# Minibinder mutations against D-alanine–poly(phosphoribitol) ligase subunit 2

The target is D-alanine–poly(phosphoribitol) ligase subunit 2 from Actinomycetes.

Target sequence: MTTTDVSWDAGFEQLLTSVLPRVTSPLDPALDLKAVGLDSMATIELLVRLEDQYDLEIPEGQLTGATFATPGALWAVLAAQRAGARA

Starting binder: STALLEEVLSNLERLHRRNASPRTLRKYVRFLANDPDLTDEQRAAVLRVKRVIDDNEPEVRALGPNSADLIRRIIEEGARIIREEIRRQQ

Here is the predicted structure of the unmutated complex.
Amino acid sequence: MTTTDVSWDAGFEQLLTSVLPRVTSPLDPALDLKAVGLDSMATIELLVRLEDQYDLEIPEGQLTGATFATPGALWAVLAAQRAGARA
Amino acid sequence: STALLEEVLSNLERLHRRNASPRTLRKYVRFLANDPDLTDEQRAAVLRVKRVIDDNEPEVRALGPNSADLIRRIIEEGARIIREEIRRQQ
């Protein structure tokens, strides 16, 4: 499961495309987000919006360039937080 | 090179102009502190900014909606720390 079998919802794609207008659907889980304009301020804007949309908080230890490198990496962190919150 | 710190200074000035929330400021500085491209000296400067934020966090929380002037002063002090480090590396 490395590319197209990522189970994010349409809201995740809509939010990423709203912050990064150069990005189009379908969202590639391996897309290099820095290459399409995700600088550090845009990253924090995206982070805050994601936390609000999914009613969760990403731990400080996961606020790293690796987490925000690709949509797949970002969703993996979000999905783990959602699973923990529901448990 | 001082390019990363110059970007940080520019971003702090942007946060100042836009009256950023304490949440946004805290998350930005903590994200920066994890950046592997910072030199030890640059990371130390970022950690000094983080300390200013952390030291003021109880008062920011107590002031709640009245915290804007304090947040601006925190950002101004952070910018001063970064500007000093840029000058030191030139």
């Amino acid at each position: 499961m490395t590319t197209t079998d990522v189970s994010w919802d349409a809201g995740f794609e809509q939010l990423l495309t709203s912050v990064l207008p150069r990005v189009t659907s379908p969202l590639d889980p391996a897309l290099d987000l820095k290459a399409v304009g995700l600088d550090s301020m845009a990253t924090i804007e995206l982070l805050v919006r994601l936390e609000d949309q999914y009613d969760l908080e990403i731990p400080e230890g996961q606020l790293t360039g690796a987490t925000f490198a690709t949509p797949g990496a970002l969703w993996a962190v979000l999905a783990a937080q959602r699973a923990g919150a529901r448990a | 090179s001082t390019a990363l710190l110059e970007e940080v200074l520019s971003n702090l000035e942007r946060l100042h102009r836009r009256n950023a929330s304490p949440r946004t400021l805290r998350k930005y500085v903590r994200f920066l502190a994890n950046d592997p491209d910072l030199t030890d000296e640059q990371r130390a400067a970022v950690l000094r900014v983080k300390r200013v934020i952390d030291d003021n966090e109880p008062e920011v929380r107590a002031l709640g909606p009245n915290s804007a002037d304090l947040i601006r002063r925190i950002i101004e002090e952070g910018a001063r720390i970064i500007r000093e480090e840029i000058r030191r590396q030139q």

All structures and binding effects here are computed predictions, not experimental findings.

## Design 1: R30H

R30, on the binder's second helix, lies against target E60 and forms a salt bridge with it. Histidine here is predicted to diminish binding relative to the parent, the best design so far, which for now is the starting binder.

H30 still touches E60 and hydrogen-bonds to its side chain and backbone, while binder R26 takes over the salt bridge. A rigid ring may fit poorly against this target loop.

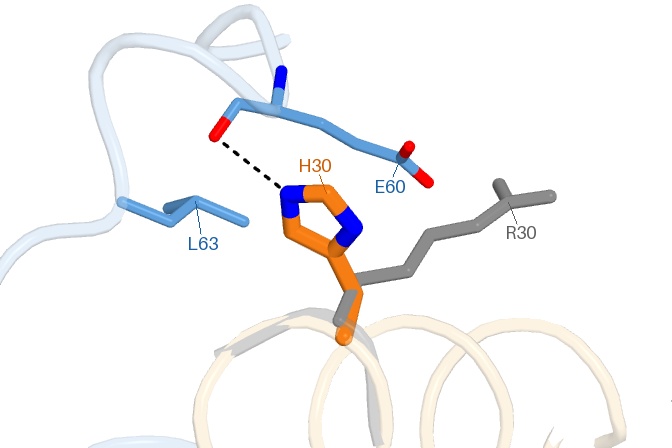
R30H near target E60 and L63, with the old side chain in gray, the new one in orange and target residues in blue. Only one of the repeated predictions is pictured each time, with dashes for its possible hydrogen bonds; a bond that most other predictions lack is treated as absent in the text.

## Design 2: R23Y+Y28I

On the same helix, binder R23 forms salt bridges with target E51 and D52, and Y28 rests on target S40, M41 and I44. Replacing both is predicted to be very harmful.

No reliable binding pose emerges. Lost charge pairing, lost aromatic surface or both could be responsible.

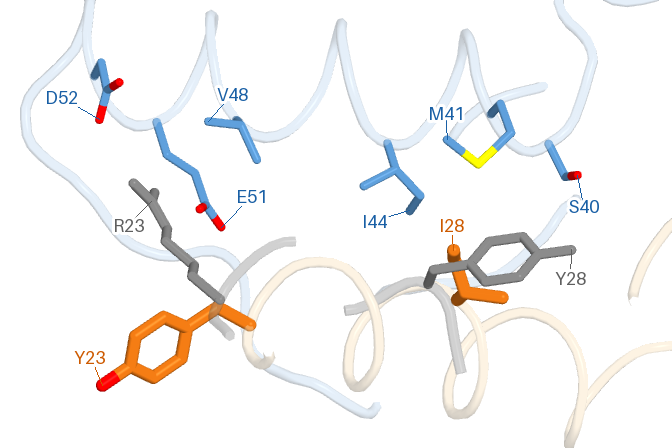
R23Y+Y28I laid onto the parent's pose, with target S40, M41, I44, E51 and D52.

## Design 3: K27R

Binder K27 lies across target L47 and pairs with the acidic E51 and E57. Arginine keeps the charge and is predicted to be harmful.

R27 retains those contacts, reaches target L63 and hydrogen-bonds to the backbone of target I58. However, binder N11 loses its hydrogen bond to target S40, perhaps because the larger side chain shifts the binder.

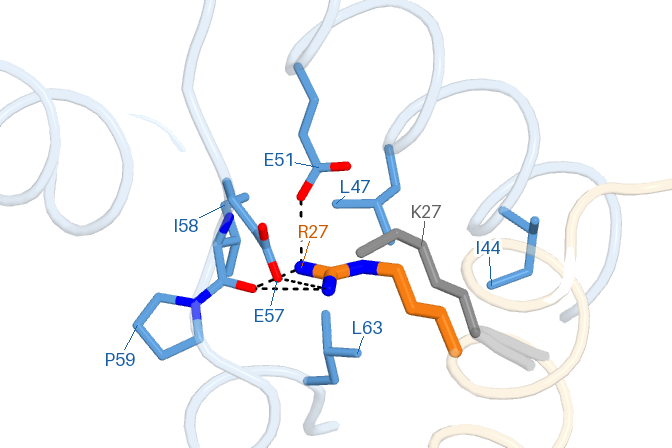
K27R among target L47, E51, E57, I58 and L63.

## Design 4: F31H+N34M

Binder F31 nestles between S40, T43 and I44 on a target helix and L63 and T64 on a target loop. Binder N34 hydrogen-bonds to the L63 backbone. Together, the mutations are predicted to diminish binding sharply.

The modelled complex is too uncertain to assign contacts. Histidine is smaller and more polar than phenylalanine, and methionine cannot replace asparagine's hydrogen bond, so either could contribute.

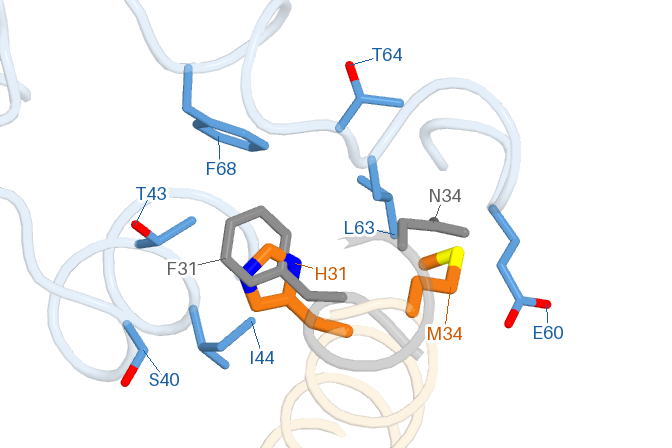
F31H+N34M with target S40, T43, I44, L63 and T64.

## Design 5: L15D

L15, on the binder's first helix, touches target M41. Aspartate in its place is predicted to do severe harm.

This mutation alone leaves the binder without a dependable pose. A short, charged side chain is probably a poor partner for the greasy methionine.

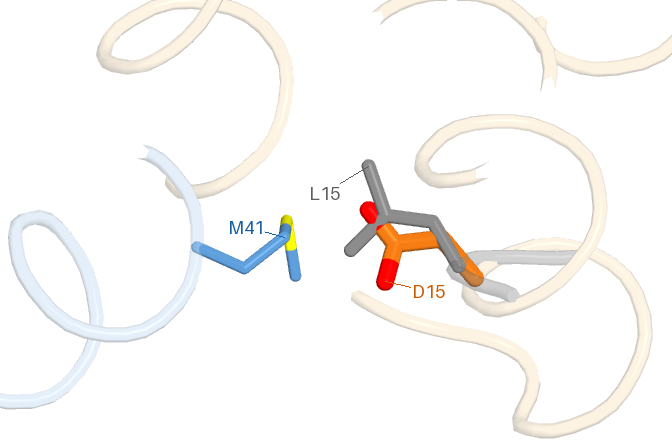
L15D laid onto the parent's pose, beside target M41.

## Design 6: R23W+F31Q

This design replaces binder R23, the partner of target E51 and D52, and binder F31, the ring between target I44 and L63. Predicted binding falls steeply.

Again the binder cannot be placed with confidence. Removing a positive charge and trading a ring for a polar amide are both plausible causes.

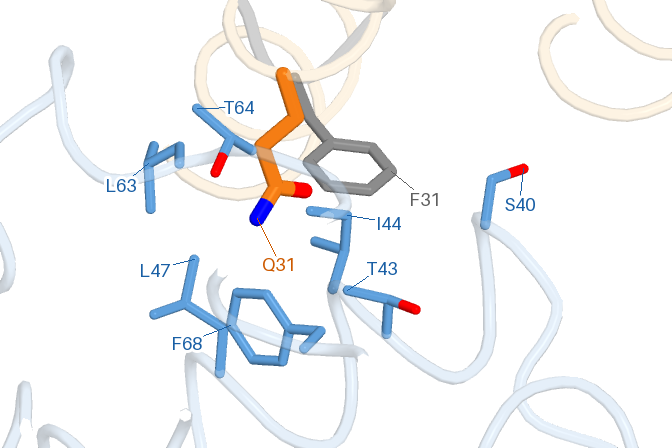
The F31Q mutation laid onto the parent's pose, near target T43, I44, L63 and T64.

## Design 7: N34V

Binder N34, which hydrogen-bonds to the backbone of target L63, becomes valine. The swap is predicted to be harmful.

V34 only grazes L63, and binder F31 trades target S40 and T64 for F68. The missing hydrogen bond may have helped hold the helix in position along the target loop.

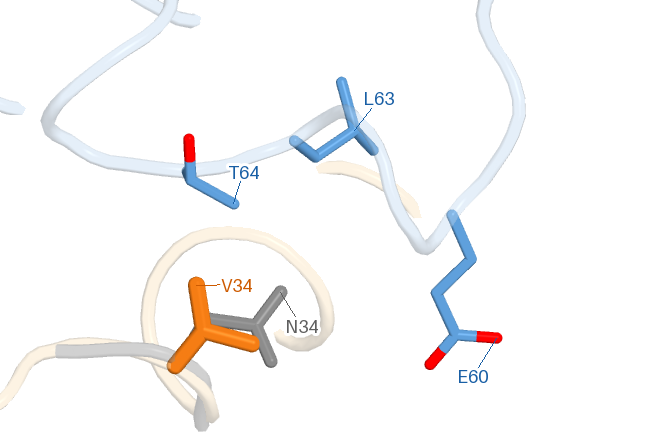
N34V beside target E60, L63 and T64.

## Design 8: R30F

Phenylalanine replaces binder R30, the salt-bridge partner of target E60. Binding is predicted to diminish.

F30 leans on E60 without pairing charges. Binder R23 and K27 rearrange their polar contacts, while binder N11 and R14 let go of target S40 and M41. As with histidine, a ring may be the wrong shape here.

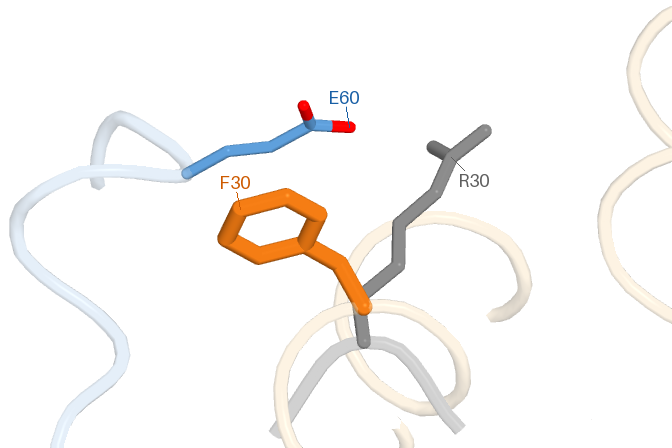
R30F next to target E60.

## Design 9: R30V+F31Y

Binder R30 pairs with target E60, and its neighbour F31 contacts target S40, T43, I44, L63 and T64. Changing both is predicted to boost binding, and this design becomes the parent.

V30 sits against E60 and L63, and Y31 covers S40, T43, I44 and T64. Binder R26 supplies the E60 salt bridge, N34 adds a hydrogen bond to the E60 backbone, and binder R18 reaches target M41. Compact valine may let the loop settle closer, though this design cannot separate the mutations' effects.

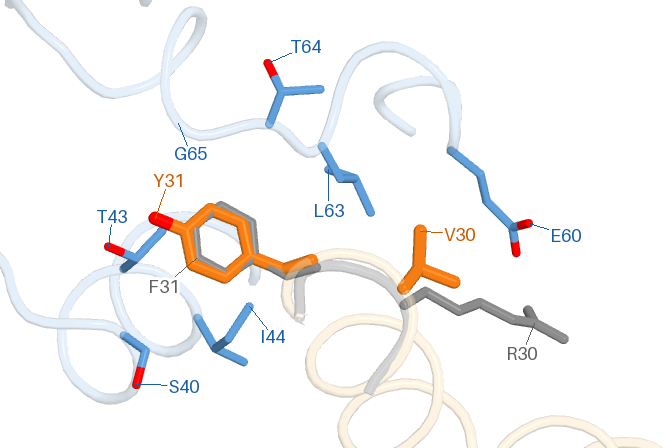
R30V+F31Y with target S40, T43, I44, E60, L63 and T64.

## Design 10: L32M

L32, on the binder's second helix, has no consistent contact with the target. Methionine is predicted to be helpful and is carried forward.

M32 merely brushes target S40. Binder Y28 now meets S40 too, and binder K50 forms a salt bridge with target E60. The benefit may be indirect, with a flexible side chain letting its neighbours adjust.

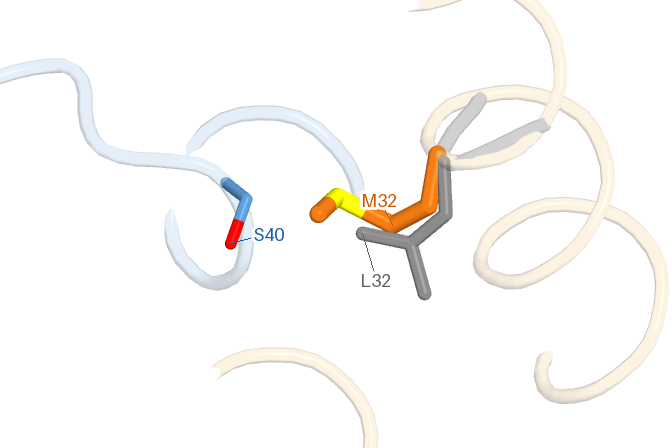
L32M near target S40.

## Design 11: L15I+Y31I

In the new parent, binder L15 touches target M41, and Y31 spans target S40, T43, I44, T64 and G65. Isoleucine at both positions is predicted to diminish binding greatly.

I15 hardly reaches M41, and I31 keeps only T43 and I44. Binder R18 also leaves M41, and N34 loses its bond to the target E60 backbone. Hydrophobicity without the right shape seems insufficient, though neither mutation can be singled out.

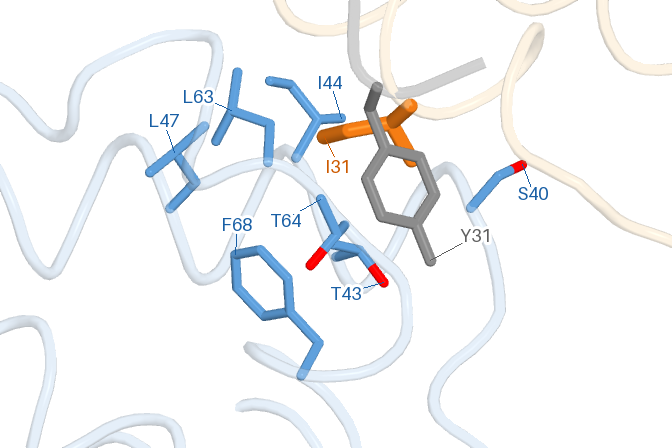
The Y31I mutation among target S40, T43, I44, L63 and T64.

## Design 12: Y31F

Binder Y31, which stretches from the target helix to T64 and G65, returns to phenylalanine. This is predicted to be harmless, with binding about the same, and the parent keeps tyrosine.

F31 touches the same target residues, so the ring probably matters more than the hydroxyl. That hints that R30V drove the gain in design 9, although M32 is now present too.

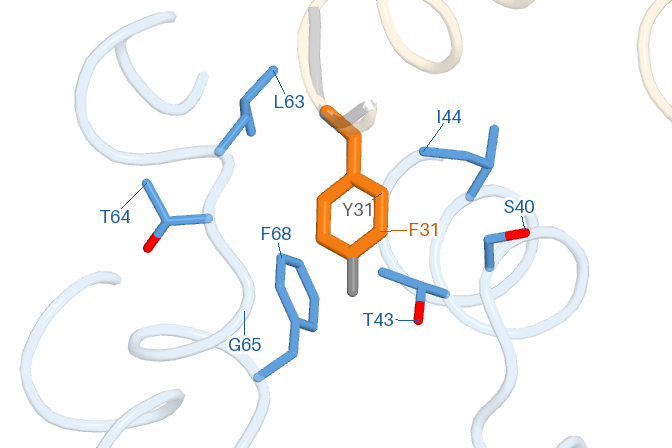
Y31F with target S40, T43, I44, T64 and G65.

## Design 13: Y28S

Binder Y28 rests on target S40 and I44 in the parent. Shrinking it to serine is predicted to be harmful.

S28 keeps only I44. Binder Y31 gains target L63, and binder K50 loses its salt bridge to E60. A small polar side chain likely covers too little of the target helix.

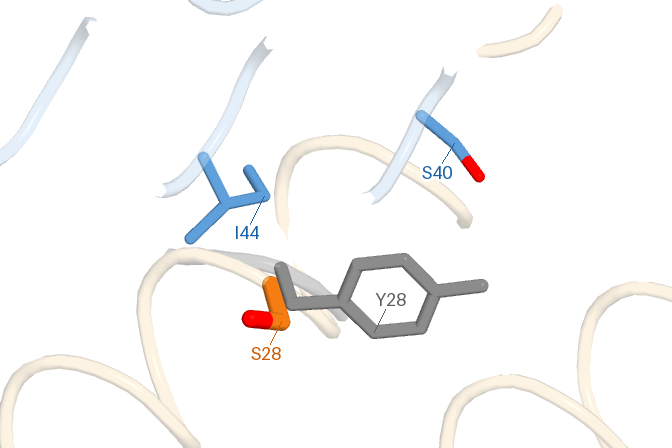
Y28S beside target S40 and I44.

## Design 14: R18E

R18, on the binder's first helix, lies against target M41. Reversing its charge is predicted to boost binding, so R18E joins the parent.

E18 makes no lasting target contact. Binder Y28 gains M41 and Y31 gains target L63, while binder K27 and K50 release L63 and E60, respectively. Removing arginine may leave Y28 more room, but the contacts do not explain why glutamate in particular suits this spot.

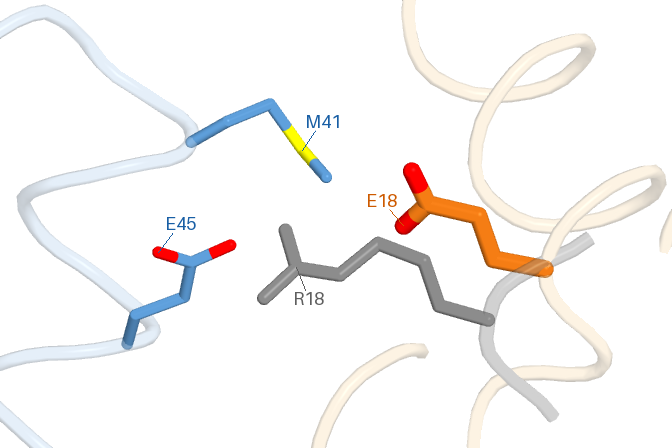
R18E near target M41 and E45.

## Design 15: Y31S

Binder Y31 now contacts target S40, T43, I44, L63, T64 and G65. With serine there, predicted binding drops a long way.

S31 makes only glancing contact with I44 and L63. It probably leaves the space between the target's helix and loop unfilled.

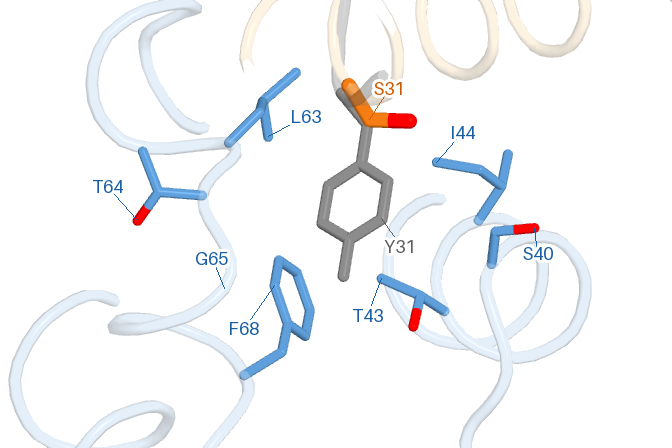
Y31S among target S40, T43, I44, L63, T64 and G65.

## Design 16: Y31T

Threonine replaces the same binder tyrosine, which bridges the target's helix and loop. The mutation is predicted to be very harmful.

T31 holds only target I44, and binder Y28 loses target S40. Binder K50 regains its salt bridge to E60, but that apparently cannot make up for the missing ring.

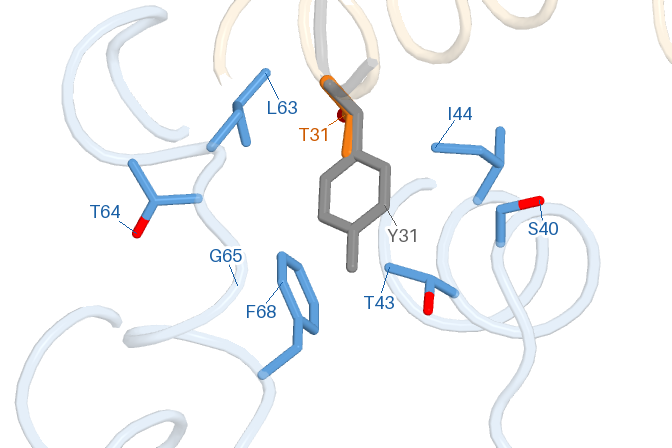
Y31T with target S40, T43, I44, L63, T64 and G65.

## The final binder: R18E+R30V+F31Y+L32M

Design 14 is the best overall. It is predicted to bind far better than the starting binder, and its interface is modelled with confidence.

Final sequence: STALLEEVLSNLERLHRENASPRTLRKYVVYMANDPDLTDEQRAAVLRVKRVIDDNEPEVRALGPNSADLIRRIIEEGARIIREEIRRQQ

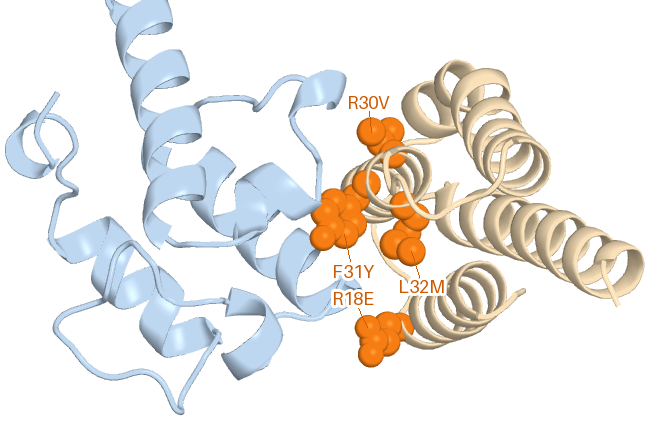
The final complex, with the target in pale blue, the binder in pale orange and side chains that differ from the start as orange spheres.

## What this target wants from a binder

The predictions favor a large aromatic ring at binder position 31, between the target helix carrying S40, T43 and I44 and the loop from L63 to G65. Tyrosine and phenylalanine serve about equally, while serine and threonine fare far worse. Nearby, they favor leucine over aspartate at binder position 15, against target M41, and tyrosine over serine at 28, across target S40, M41 and I44.

Around this core, the modelled binder meets acidic target residues with positive charge: R23 pairs with E51 and D52, K27 with E51 and E57, and R26 with E60. Hydrogen bonds run from binder E7 and N11 to target S40, and from binder N34 to the target loop's backbone. The predictions also favor methionine at binder position 32, glutamate at 18 and, probably, compact valine at 30.

They disfavor histidine or phenylalanine at 30, valine at 34, and arginine at 27, where extra local contacts still come with weaker predicted binding.